# An antibody interface with an acyl carrier-related protein

The target is a peptide maturation system acyl carrier-related protein from Eubacteriales, possibly a single domain of it. Its site spans helices and loops, mixing many acidic side chains with a few basic and hydrophobic ones.

Target sequence: MEQEKKLESIFEKYTNICFDDMDNRFKNIPLLDTELNIRPIILMLVLLDIESQYSIKLSRSKVINGEFSTFNSILKMIEEN

Starting antibody Fv: VH: EVQLVQSGAEVKKPGESLKISCKGSGYTSTLFSFGWVRQMPGKGLEWMGMIFFGDSETRYSPSFQGQVTISADKSITTAYLQWSSLKASDTAMYYCARKSYLRDELGKFPWGQGTLVTVSS VL: DIVMTQTPLSSPVTLGQPASISCRSSQSLVKYNGDSKLSWLQQRPGQPPRLLIYKASNRASGVPDRFSGSGAGTDFTLKISRVEAEDVGVYYCMQYLNGPYTFGGGTKVEIK

Backbone model:
């Protein structure tokens, strides 16, 4: 999917993590969990770049409610916008 | 330079247990996997299984499921391959390999030096 | 399991001449419309395997540019543009799309 590939590139830019080489199960691991250990400030940069590159505005209530928590949940948010 | 150091060669008899190790040096990141690969004498490479250090989940190739146990100790960045009862057909070279999910490590993919296991009566 | 079929089994080559190794997978190695999850490994005599190429065409760190990978989907090629004495060994393709990962049967490159 072109949307998934773009999201992979955004994460690689800010986190040095290559999601395209990952088993799909890693795309369901919480980004803040010790396994991925992405700092909250980095996720905020990712959020801003997603909004810029996809030309969308993600619901802040959904972000706070934990939908902005895994690679796959974020991709779903993008696809629903 | 990141290297994987495997435990030394083993000479065993059928029916004995064995646990060999593969230690990664120099870092504590958990965003990688260790895989175990068998190479029987004069043969090609066979993927046995892998362990994801992040969640310690193991996945085995079907022919090795139930035949070996893969485990890890995250505190010392070490993966293990273990047999409860060795067979002569387990005689082989065993390699570990580390797959990183970090961009600046994708092109590195280090392999251990190998552990020769000889099982004979 | 994804079956990897590798040809030829042996590739004797004159020094300085090219070598070409083919690998075919039993199913597509493309995840989405993205990169093919295929690696090429080199095993020199008496040594562990070494990564040469990942994502079908990306050279790993420290790999000379005489090595190149091409192909996508199910058909892949490793080329050595000018074989050197140090290139003697067995070459394997490996898929990493789905566990369990699987290898081709290997191709022995030797100097004739």
């Amino acid at each position: 999917m072109e949307q998934e590939k773009k999201l992979e590139s955004i994460f690689e830019k800010y986190t040095n993590i290559c999601f395209d080489d990952m088993d799909n199960r890693f795309k369901n691991i919480p980004l803040l969990d010790t396994e991925l250990n992405i700092r909250p400030i980095i996720l905020m940069l990712v959020l801003l770049d997603i909004e810029s590159q996809y030309s969308i505005k993600l619901s802040r209530s959904k972000v706070i409610n934990g939908e902005f928590s895994t690679f796959n949940s974020i991709l779903k948010m993008i696809e629903e916008n | 330079e990141v290297q994987l150091v495997q435990s030394g060669a083993e000479v065993k008899k059928p029916g004995e247990s064995l646990k060999i190790s593969c230690k990664g040096s120099g870092y504590t990141s958990t965003l990688f996997s260790f895989g175990w690969v068998r190479q029987m004498p004069g043969k090609g490479l066979e993927w046995m299984g892998m362990i994801f250090f992040g969640d310690s989940e193991t996945r085995y190739s079907p022919s090795f499921q139930g035949q070996v146990t893969i485990s890890a100790d995250k505190s010392i960045t070490t993966a293990y391959l273990q047999w409860s009862s060795l067979k002569a057909s387990d005689t082989a070279m065993y390699y570990c390999a580390r797959k990183s999910y970090l961009r600046d490590e994708l092109g590195k993919f280090p392999w251990g030096q190998g552990t020769l296991v000889t099982v004979s009566s | 399991d994804i079956v990897m079929t590798q040809t030829p089994l042996s590739s004797p080559v004159t020094l300085g001449q090219p070598a070409s190794i083919s690998c075919r997978s039993s199913q597509s190695l493309v995840k989405y419309n993205g990169d093919s999850k295929l690696s090429w490994l080199q095993q020199r005599p008496g040594q562990p395997p070494r990564l040469l190429i990942y994502k079908a065409s990306n050279r790993a760190s420290g790999v000379p540019d005489r090595f190149s990978g091409s192909g996508a989907g199910t058909d892949f090629t490793l080329k050595i543009s000018r074989v050197e004495a140090e290139d003697v060994g067995v070459y394997y393709c490996m898929q990493y799309l789905n566990g369990p990962y699987t290898f081709g049967g290997g191709t022995k490159v030797e100097i004739k």

All structures and binding effects here are computed, and only experiments could confirm them. HC and LC mark the antibody's heavy and light chains, and residues with neither label belong to the target. Numbering is sequential along each chain.

## The light-chain loops and CDR-H3

What does LC p.Tyr32Asn do in CDR-L1?

Prediction: The variant ranks higher than the starting design and becomes the best design so far. LC Tyr32 rests against target Glu4. The asparagine keeps that contact and hydrogen-bonds to Glu4 and Glu8, while neighbouring LC Asn33 gains a hydrogen bond to Asp20. A compact amide probably suits these carboxylates better than a bulky ring.

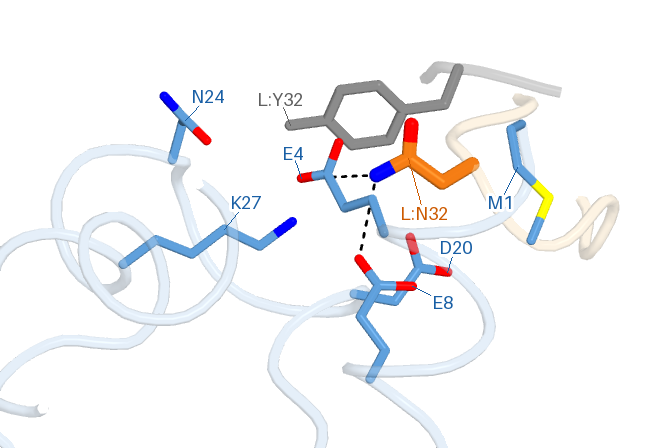
LC p.Tyr32Asn, with the old side chain gray, the new one orange, and target residues including Glu4, Glu8 and Asp20 blue. Each close-up shows one of several predicted models, with close polar atoms joined by dashes; only those that persist from model to model count as bonds in the text.

How does HC p.Tyr101Trp fare in CDR-H3?

Prediction: It comes out far behind the best design so far. HC Tyr101 pairs its backbone with target Cys18 and lies against Asp21 and Met22. Tryptophan preserves this, reaches Phe26 and bonds to the Asp21 backbone. However, salt bridges from HC Asp55 to Arg25 and HC Lys99 to Asp21 disappear, suggesting that the larger ring disturbs its surroundings.

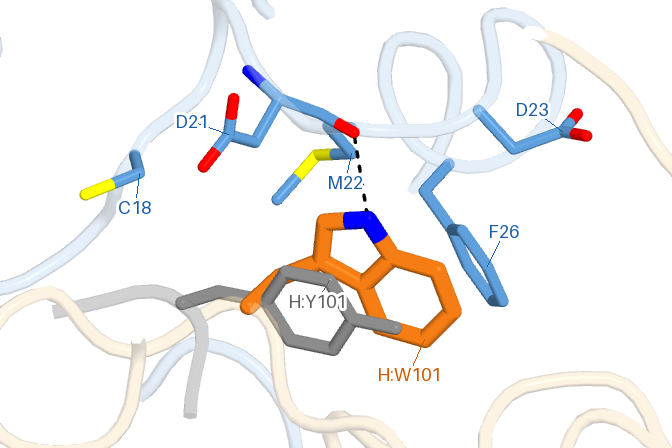
HC p.Tyr101Trp with target Cys18, Asp21, Met22 and Phe26.

What follows from LC p.Tyr96Lys in CDR-L3?

Prediction: This variant ranks lower. The tyrosine only grazes target Asp21, and lysine finds no lasting partner despite its complementary charge. HC Leu102 also loses Ile17, and LC Lys31 loses its bond to the Met22 backbone. The ring may help support the nearby loops.

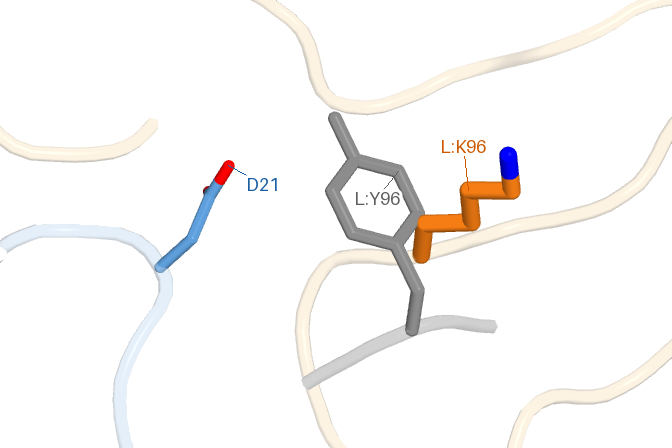
LC p.Tyr96Lys with target Asp21.

Does LC p.Asn98Val, in the same loop, matter?

Prediction: The design ranks worse with it. Neither side chain engages the target consistently, so direct contacts do not explain the result. Elsewhere, HC Lys99 settles against Asp21, and LC Lys31 approaches target Lys27, a possible source of repulsion.

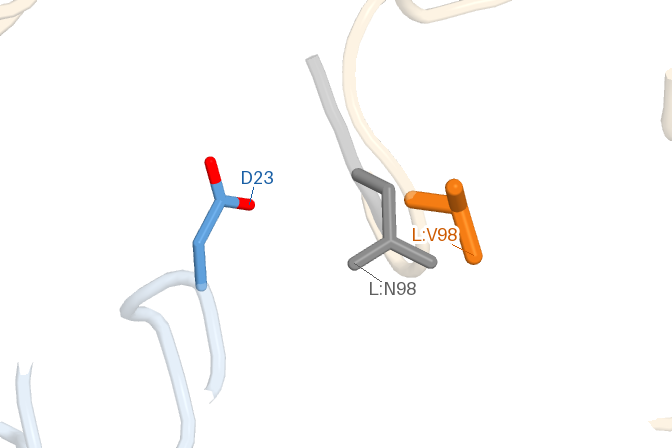
LC p.Asn98Val with target Asp23.

What happens when CDR-H3 mutations HC p.Arg103Tyr and HC p.Asp104Gln join LC p.Lys37Arg in CDR-L1?

Prediction: Together they rank far lower. HC Tyr103 retains the backbone pairing with target Asn16 but lacks arginine's side-chain hydrogen bonds to Asn16 and the Glu12 backbone. HC Gln104 likewise loses a side-chain bond to Asn16. LC Arg37 still forms salt bridges with Asp20 and Asp21, though it no longer packs against Asp20. The thinner hydrogen-bond network is a plausible cause, but no mutation is tested alone.

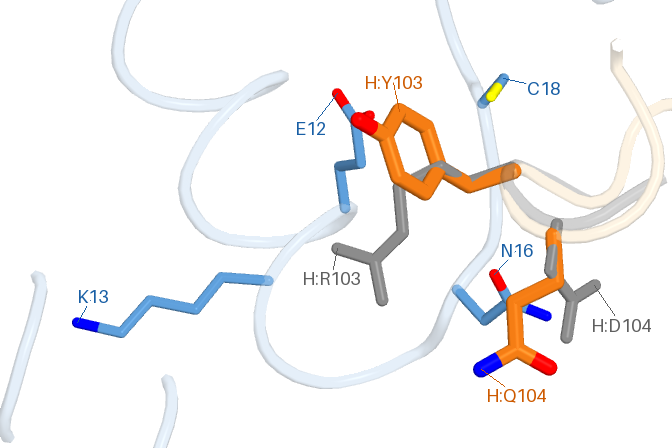
HC p.Arg103Tyr and HC p.Asp104Gln with target Glu12, Asn16 and Cys18.

## CDR-H2 and the surrounding loops

How do HC p.Phe52Tyr and HC p.Arg59His in CDR-H2 perform alongside LC p.Lys31His in CDR-L1?

Prediction: The combination falls far behind. HC Tyr52 stays against target Phe26 and trades contact with Arg25 for a hydrogen bond to Asp23. HC His59 gives up the Asp23 salt bridge, though it also removes a positive charge near Arg25. LC His31 loses lysine's bonds to the Asp20 and Met22 backbones. The histidines may be too short to replace these long donors, but the effects cannot be separated.

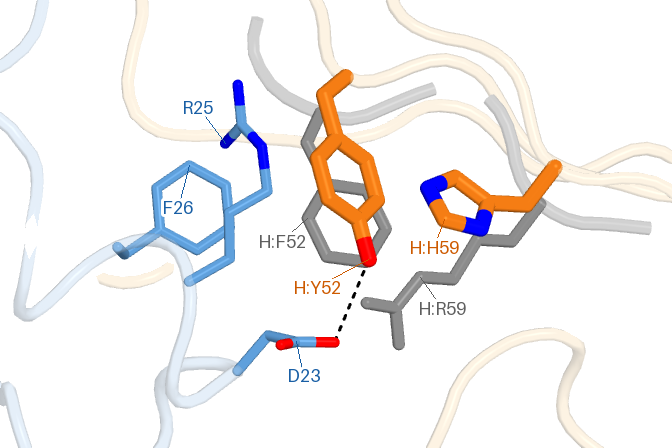
HC p.Phe52Tyr and HC p.Arg59His with target Asp23, Arg25 and Phe26.

What is the effect of HC p.Thr30Glu in CDR-H1?

Prediction: The ranking is essentially unchanged, and the mutation is not kept. Threonine merely brushes target Thr34, and glutamate makes no stable contact, so little appears to depend on this edge position.

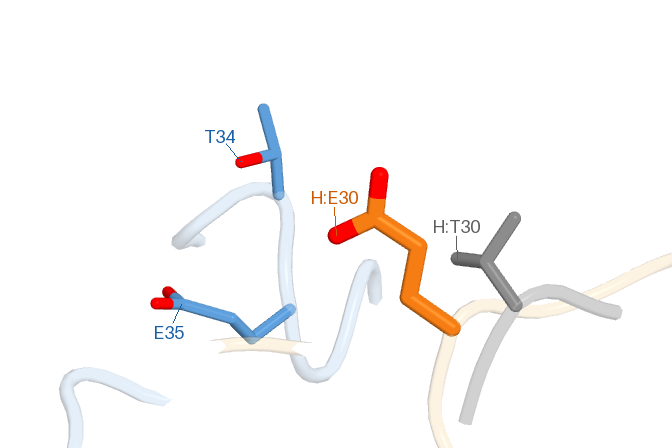
HC p.Thr30Glu with target Thr34 and Glu35.

Where do HC p.Phe52Tyr and HC p.Gly54Ser in CDR-H2, plus HC p.Tyr101Ala in CDR-H3, leave the design?

Prediction: It ranks far worse. HC Tyr52 contacts target Asp23 instead of Arg25, and HC Ser54 meets Phe26. HC Ala101 keeps the Cys18 backbone bond and the Met22 contact but no longer covers Asp21. Losing the ring could be costly, although this combination cannot establish that.

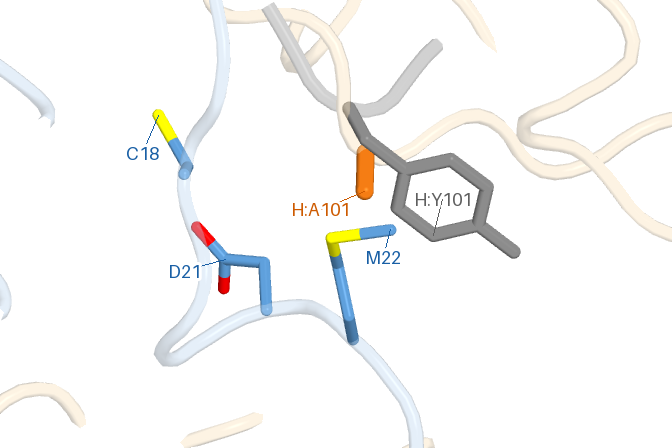
HC p.Tyr101Ala with target Cys18, Asp21 and Met22.

What does HC p.Gly54Ser do alone?

Prediction: It too ranks far lower, so the preceding result need not come from the alanine. Glycine lies at the fringe of target Glu35, whereas serine presses on Phe26. Meanwhile, HC Leu102 loses Ile17 and HC Arg103 gains a bond to the Thr15 backbone. Glycine may allow a loop shape or close approach that serine hinders.

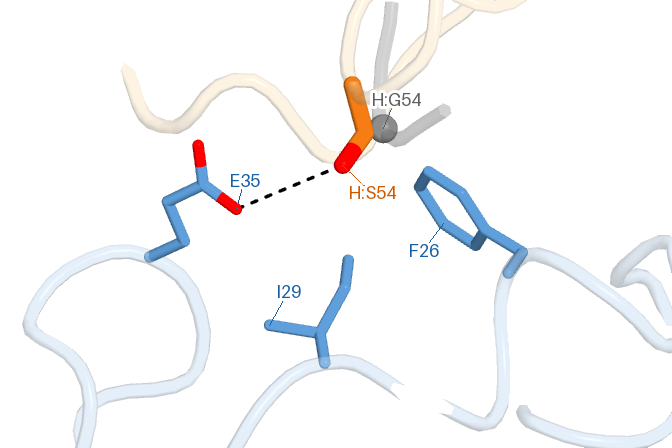
HC p.Gly54Ser with target Phe26, Ile29 and Glu35, the old binder overlaid on the new pose.

How does the design respond to HC p.Glu57Leu in CDR-H2?

Prediction: It comes out ahead and is now the best design so far. Glutamate forms a salt bridge with target Arg25, while leucine simply lies against that residue. An exposed ion pair often gains little over contact with water, so a nonpolar side chain may be easier to bury here.

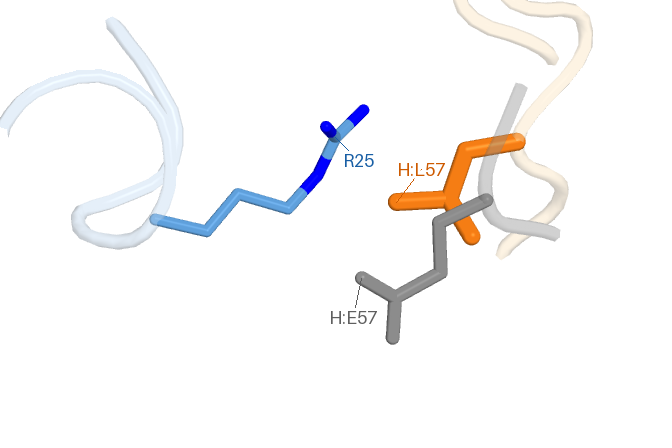
HC p.Glu57Leu with target Arg25.

## CDR-L1 and the heavy-chain flank

What comes of HC p.Gly54Pro in CDR-H2 with LC p.Asn33Lys and LC p.Lys37Leu in CDR-L1?

Prediction: The variant ranks lower than the best design so far. Proline adds contact with target Glu35. However, the backbone bond from LC Asn33 to Lys5 goes, as do the salt bridges from LC Lys37 to Asp20 and Asp21. Neither light-chain replacement holds on to the target, which may outweigh the added contact.

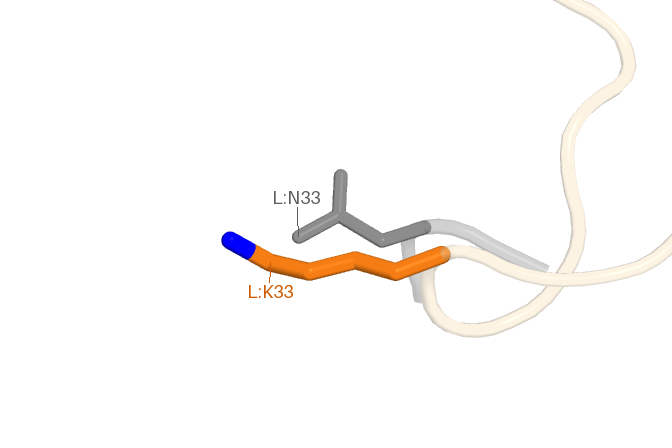
LC p.Asn33Lys, the old binder overlaid on the new pose, with no target residue close enough to draw.

And what about LC p.Lys37Leu by itself?

Prediction: This also ranks worse. Leucine cannot pair with target Asp20 and Asp21, and HC Leu106 loses Cys18. New salt bridges from LC Lys31 to Glu12 and Asp20 apparently fail to compensate, suggesting that a positive charge is useful at LC position 37 specifically.

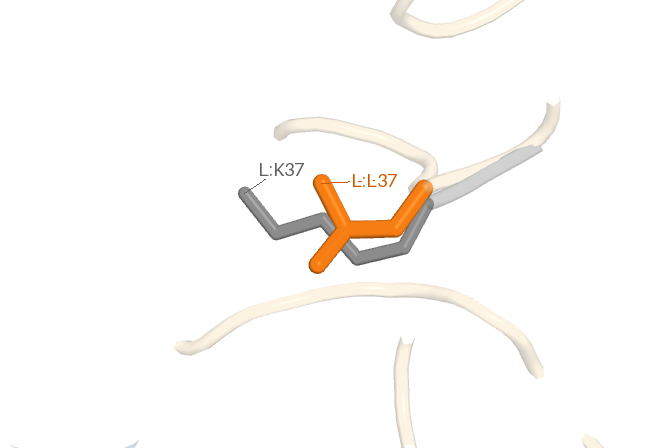
LC p.Lys37Leu, the old binder overlaid on the new pose, with no target residue within drawing range.

How do HC p.Leu31Val in CDR-H1, HC p.Asp55Gly in CDR-H2 and LC p.Asn33Lys in CDR-L1 fare together?

Prediction: They rank better, and all are carried into the best design so far. HC Val31 keeps leucine's contact with target Ile17. HC Gly55 surrenders a salt bridge with Arg25 but removes a negative charge near Glu35. LC Lys33 now leaves Lys5, forms a salt bridge with Glu12 and makes a backbone hydrogen bond to Asp20.

Hydrophobic contact also spreads, with HC Phe52 reaching Ile29 and Leu36 and HC Leu57 reaching Phe26. HC Asp104 loses its bonds to Asn16, and HC Lys99 its salt bridge with Asp21. Better packing and charge matching may outweigh those losses, but the credit belongs to the set.

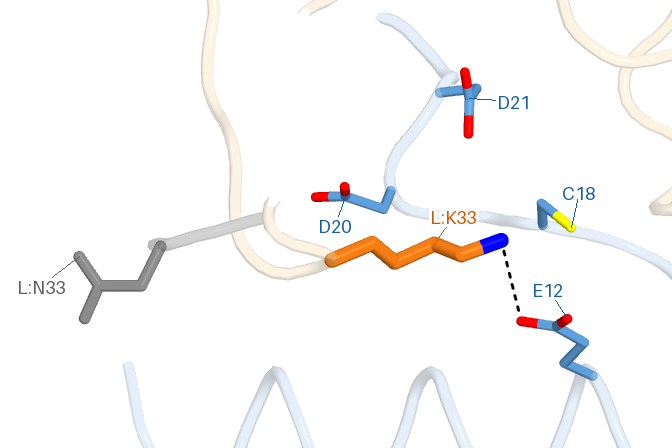
LC p.Asn33Lys with target Glu12 and Asp20, the old binder overlaid on the new pose.

What results from HC p.Gly54Ala and HC p.Leu57Asp in CDR-H2 with LC p.Asn32Ser in CDR-L1?

Prediction: This set comes out behind. Alanine touches target Glu35 and Leu36. HC Asp57 forms a salt bridge with Arg25 but loses Ile29. LC Ser32 bonds to Asp20 while dropping the hydrogen bonds to Glu4 and Glu8, and LC Lys33 loses Asp20. Any of these mutations could contribute.

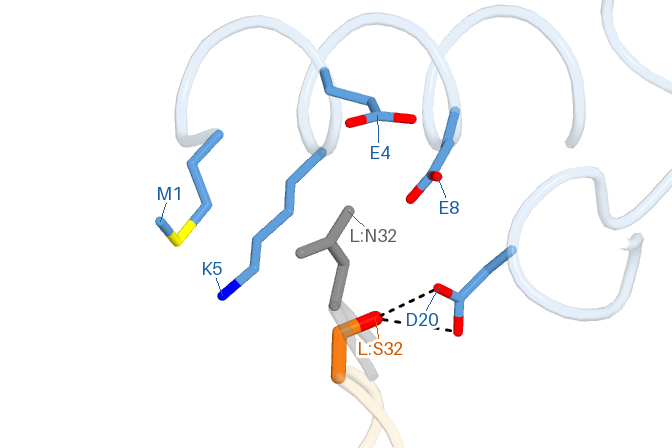
LC p.Asn32Ser with target Glu4, Lys5, Glu8 and Asp20.

## Along CDR-H2 and CDR-H3

Does HC p.Leu57Ile in CDR-H2 alter the ranking?

Prediction: It is about level with the best design so far, and leucine stays. Both isomers sit against target Phe26 and Ile29, although HC Thr58 loses its backbone bond to Arg25. Hydrophobic character seems to matter more than branching.

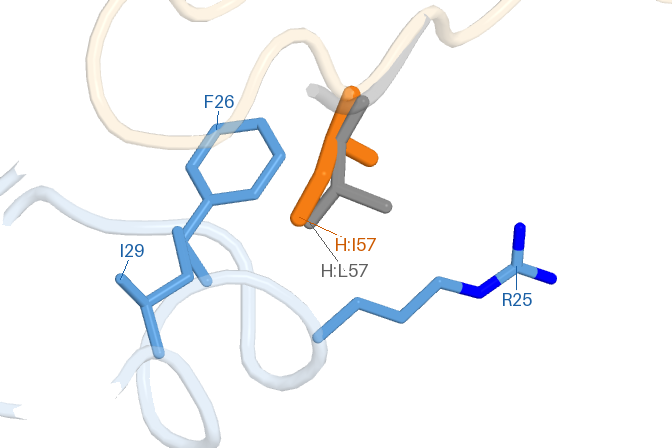
HC p.Leu57Ile with target Arg25, Phe26 and Ile29.

What does the adjacent mutation HC p.Thr58Asp do?

Prediction: The variant ranks much the same and is not adopted. Threonine's backbone bond to target Arg25 gives way to a glancing contact. A hydrogen bond from HC Lys74 to Thr34 and a salt bridge from HC Arg103 to Glu12 appear, perhaps balancing the loss.

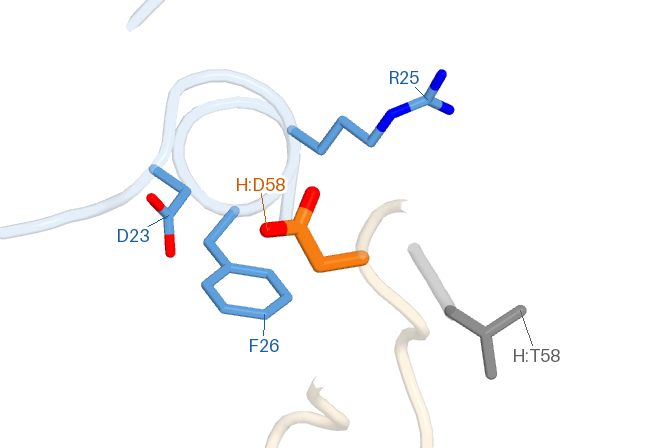
HC p.Thr58Asp with target Asp23, Arg25 and Phe26, the old binder overlaid on the new pose.

How does HC p.Leu102Met in CDR-H3 compare?

Prediction: It comes out roughly even, so leucine is retained. Methionine keeps the contact with target Ile17 and extends to Asn16, while HC Arg103 gains a salt bridge with Glu12. The contacts do not explain why these additions bring no advantage.

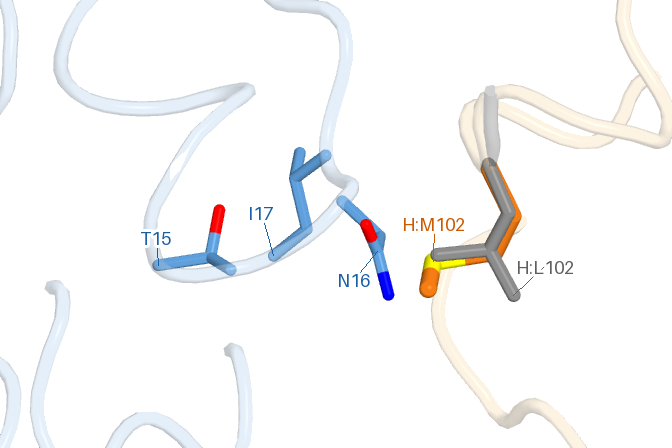
HC p.Leu102Met with target Thr15, Asn16 and Ile17.

## The whole interface

The overall best design carries LC p.Tyr32Asn, HC p.Glu57Leu, HC p.Leu31Val, HC p.Asp55Gly and LC p.Asn33Lys. It comes out far ahead of the starting antibody in the prediction, and its interface is modelled with confidence.

Final sequence: VH: EVQLVQSGAEVKKPGESLKISCKGSGYTSTVFSFGWVRQMPGKGLEWMGMIFFGGSLTRYSPSFQGQVTISADKSITTAYLQWSSLKASDTAMYYCARKSYLRDELGKFPWGQGTLVTVSS VL: DIVMTQTPLSSPVTLGQPASISCRSSQSLVKNKGDSKLSWLQQRPGQPPRLLIYKASNRASGVPDRFSGSGAGTDFTLKISRVEAEDVGVYYCMQYLNGPYTFGGGTKVEIK

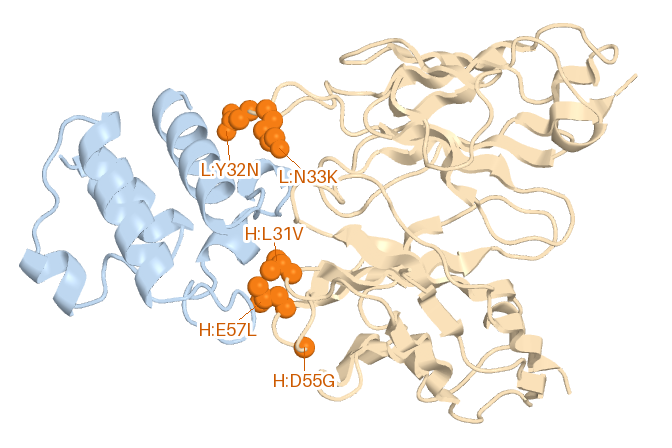
The final complex, with the target pale blue, the binder pale orange and side chains that differ from the start as orange spheres.

The predictions favor hydrogen-bond donors and positive charges opposite the target's acidic residues. LC Asn32 serves Glu4 and Glu8, while LC Lys31, LC Lys33 and LC Lys37 together cover Glu12, Asp20 and Asp21, and HC Arg59 pairs with Asp23. In CDR-H3, they favor keeping aromatic HC Tyr101 and long, polar HC Arg103, whose backbones pair with Cys18 and Asn16.

Opposite target Phe26, Ile29 and Leu36, the preferred surface is nonpolar, with HC Phe52 and either leucine or isoleucine at HC position 57. Aliphatic HC Val31 and HC Leu102 cover Ile17.

The predictions argue against tryptophan at HC position 101, leucine at LC position 37, lysine at LC position 96 and valine at LC position 98. They also favor retaining HC Gly54, since every variant replacing it ranks lower, although only serine is tested alone. Salt bridges need judging individually: those with target Asp20 and Asp21 appear worth keeping, whereas those with Arg25 appear dispensable.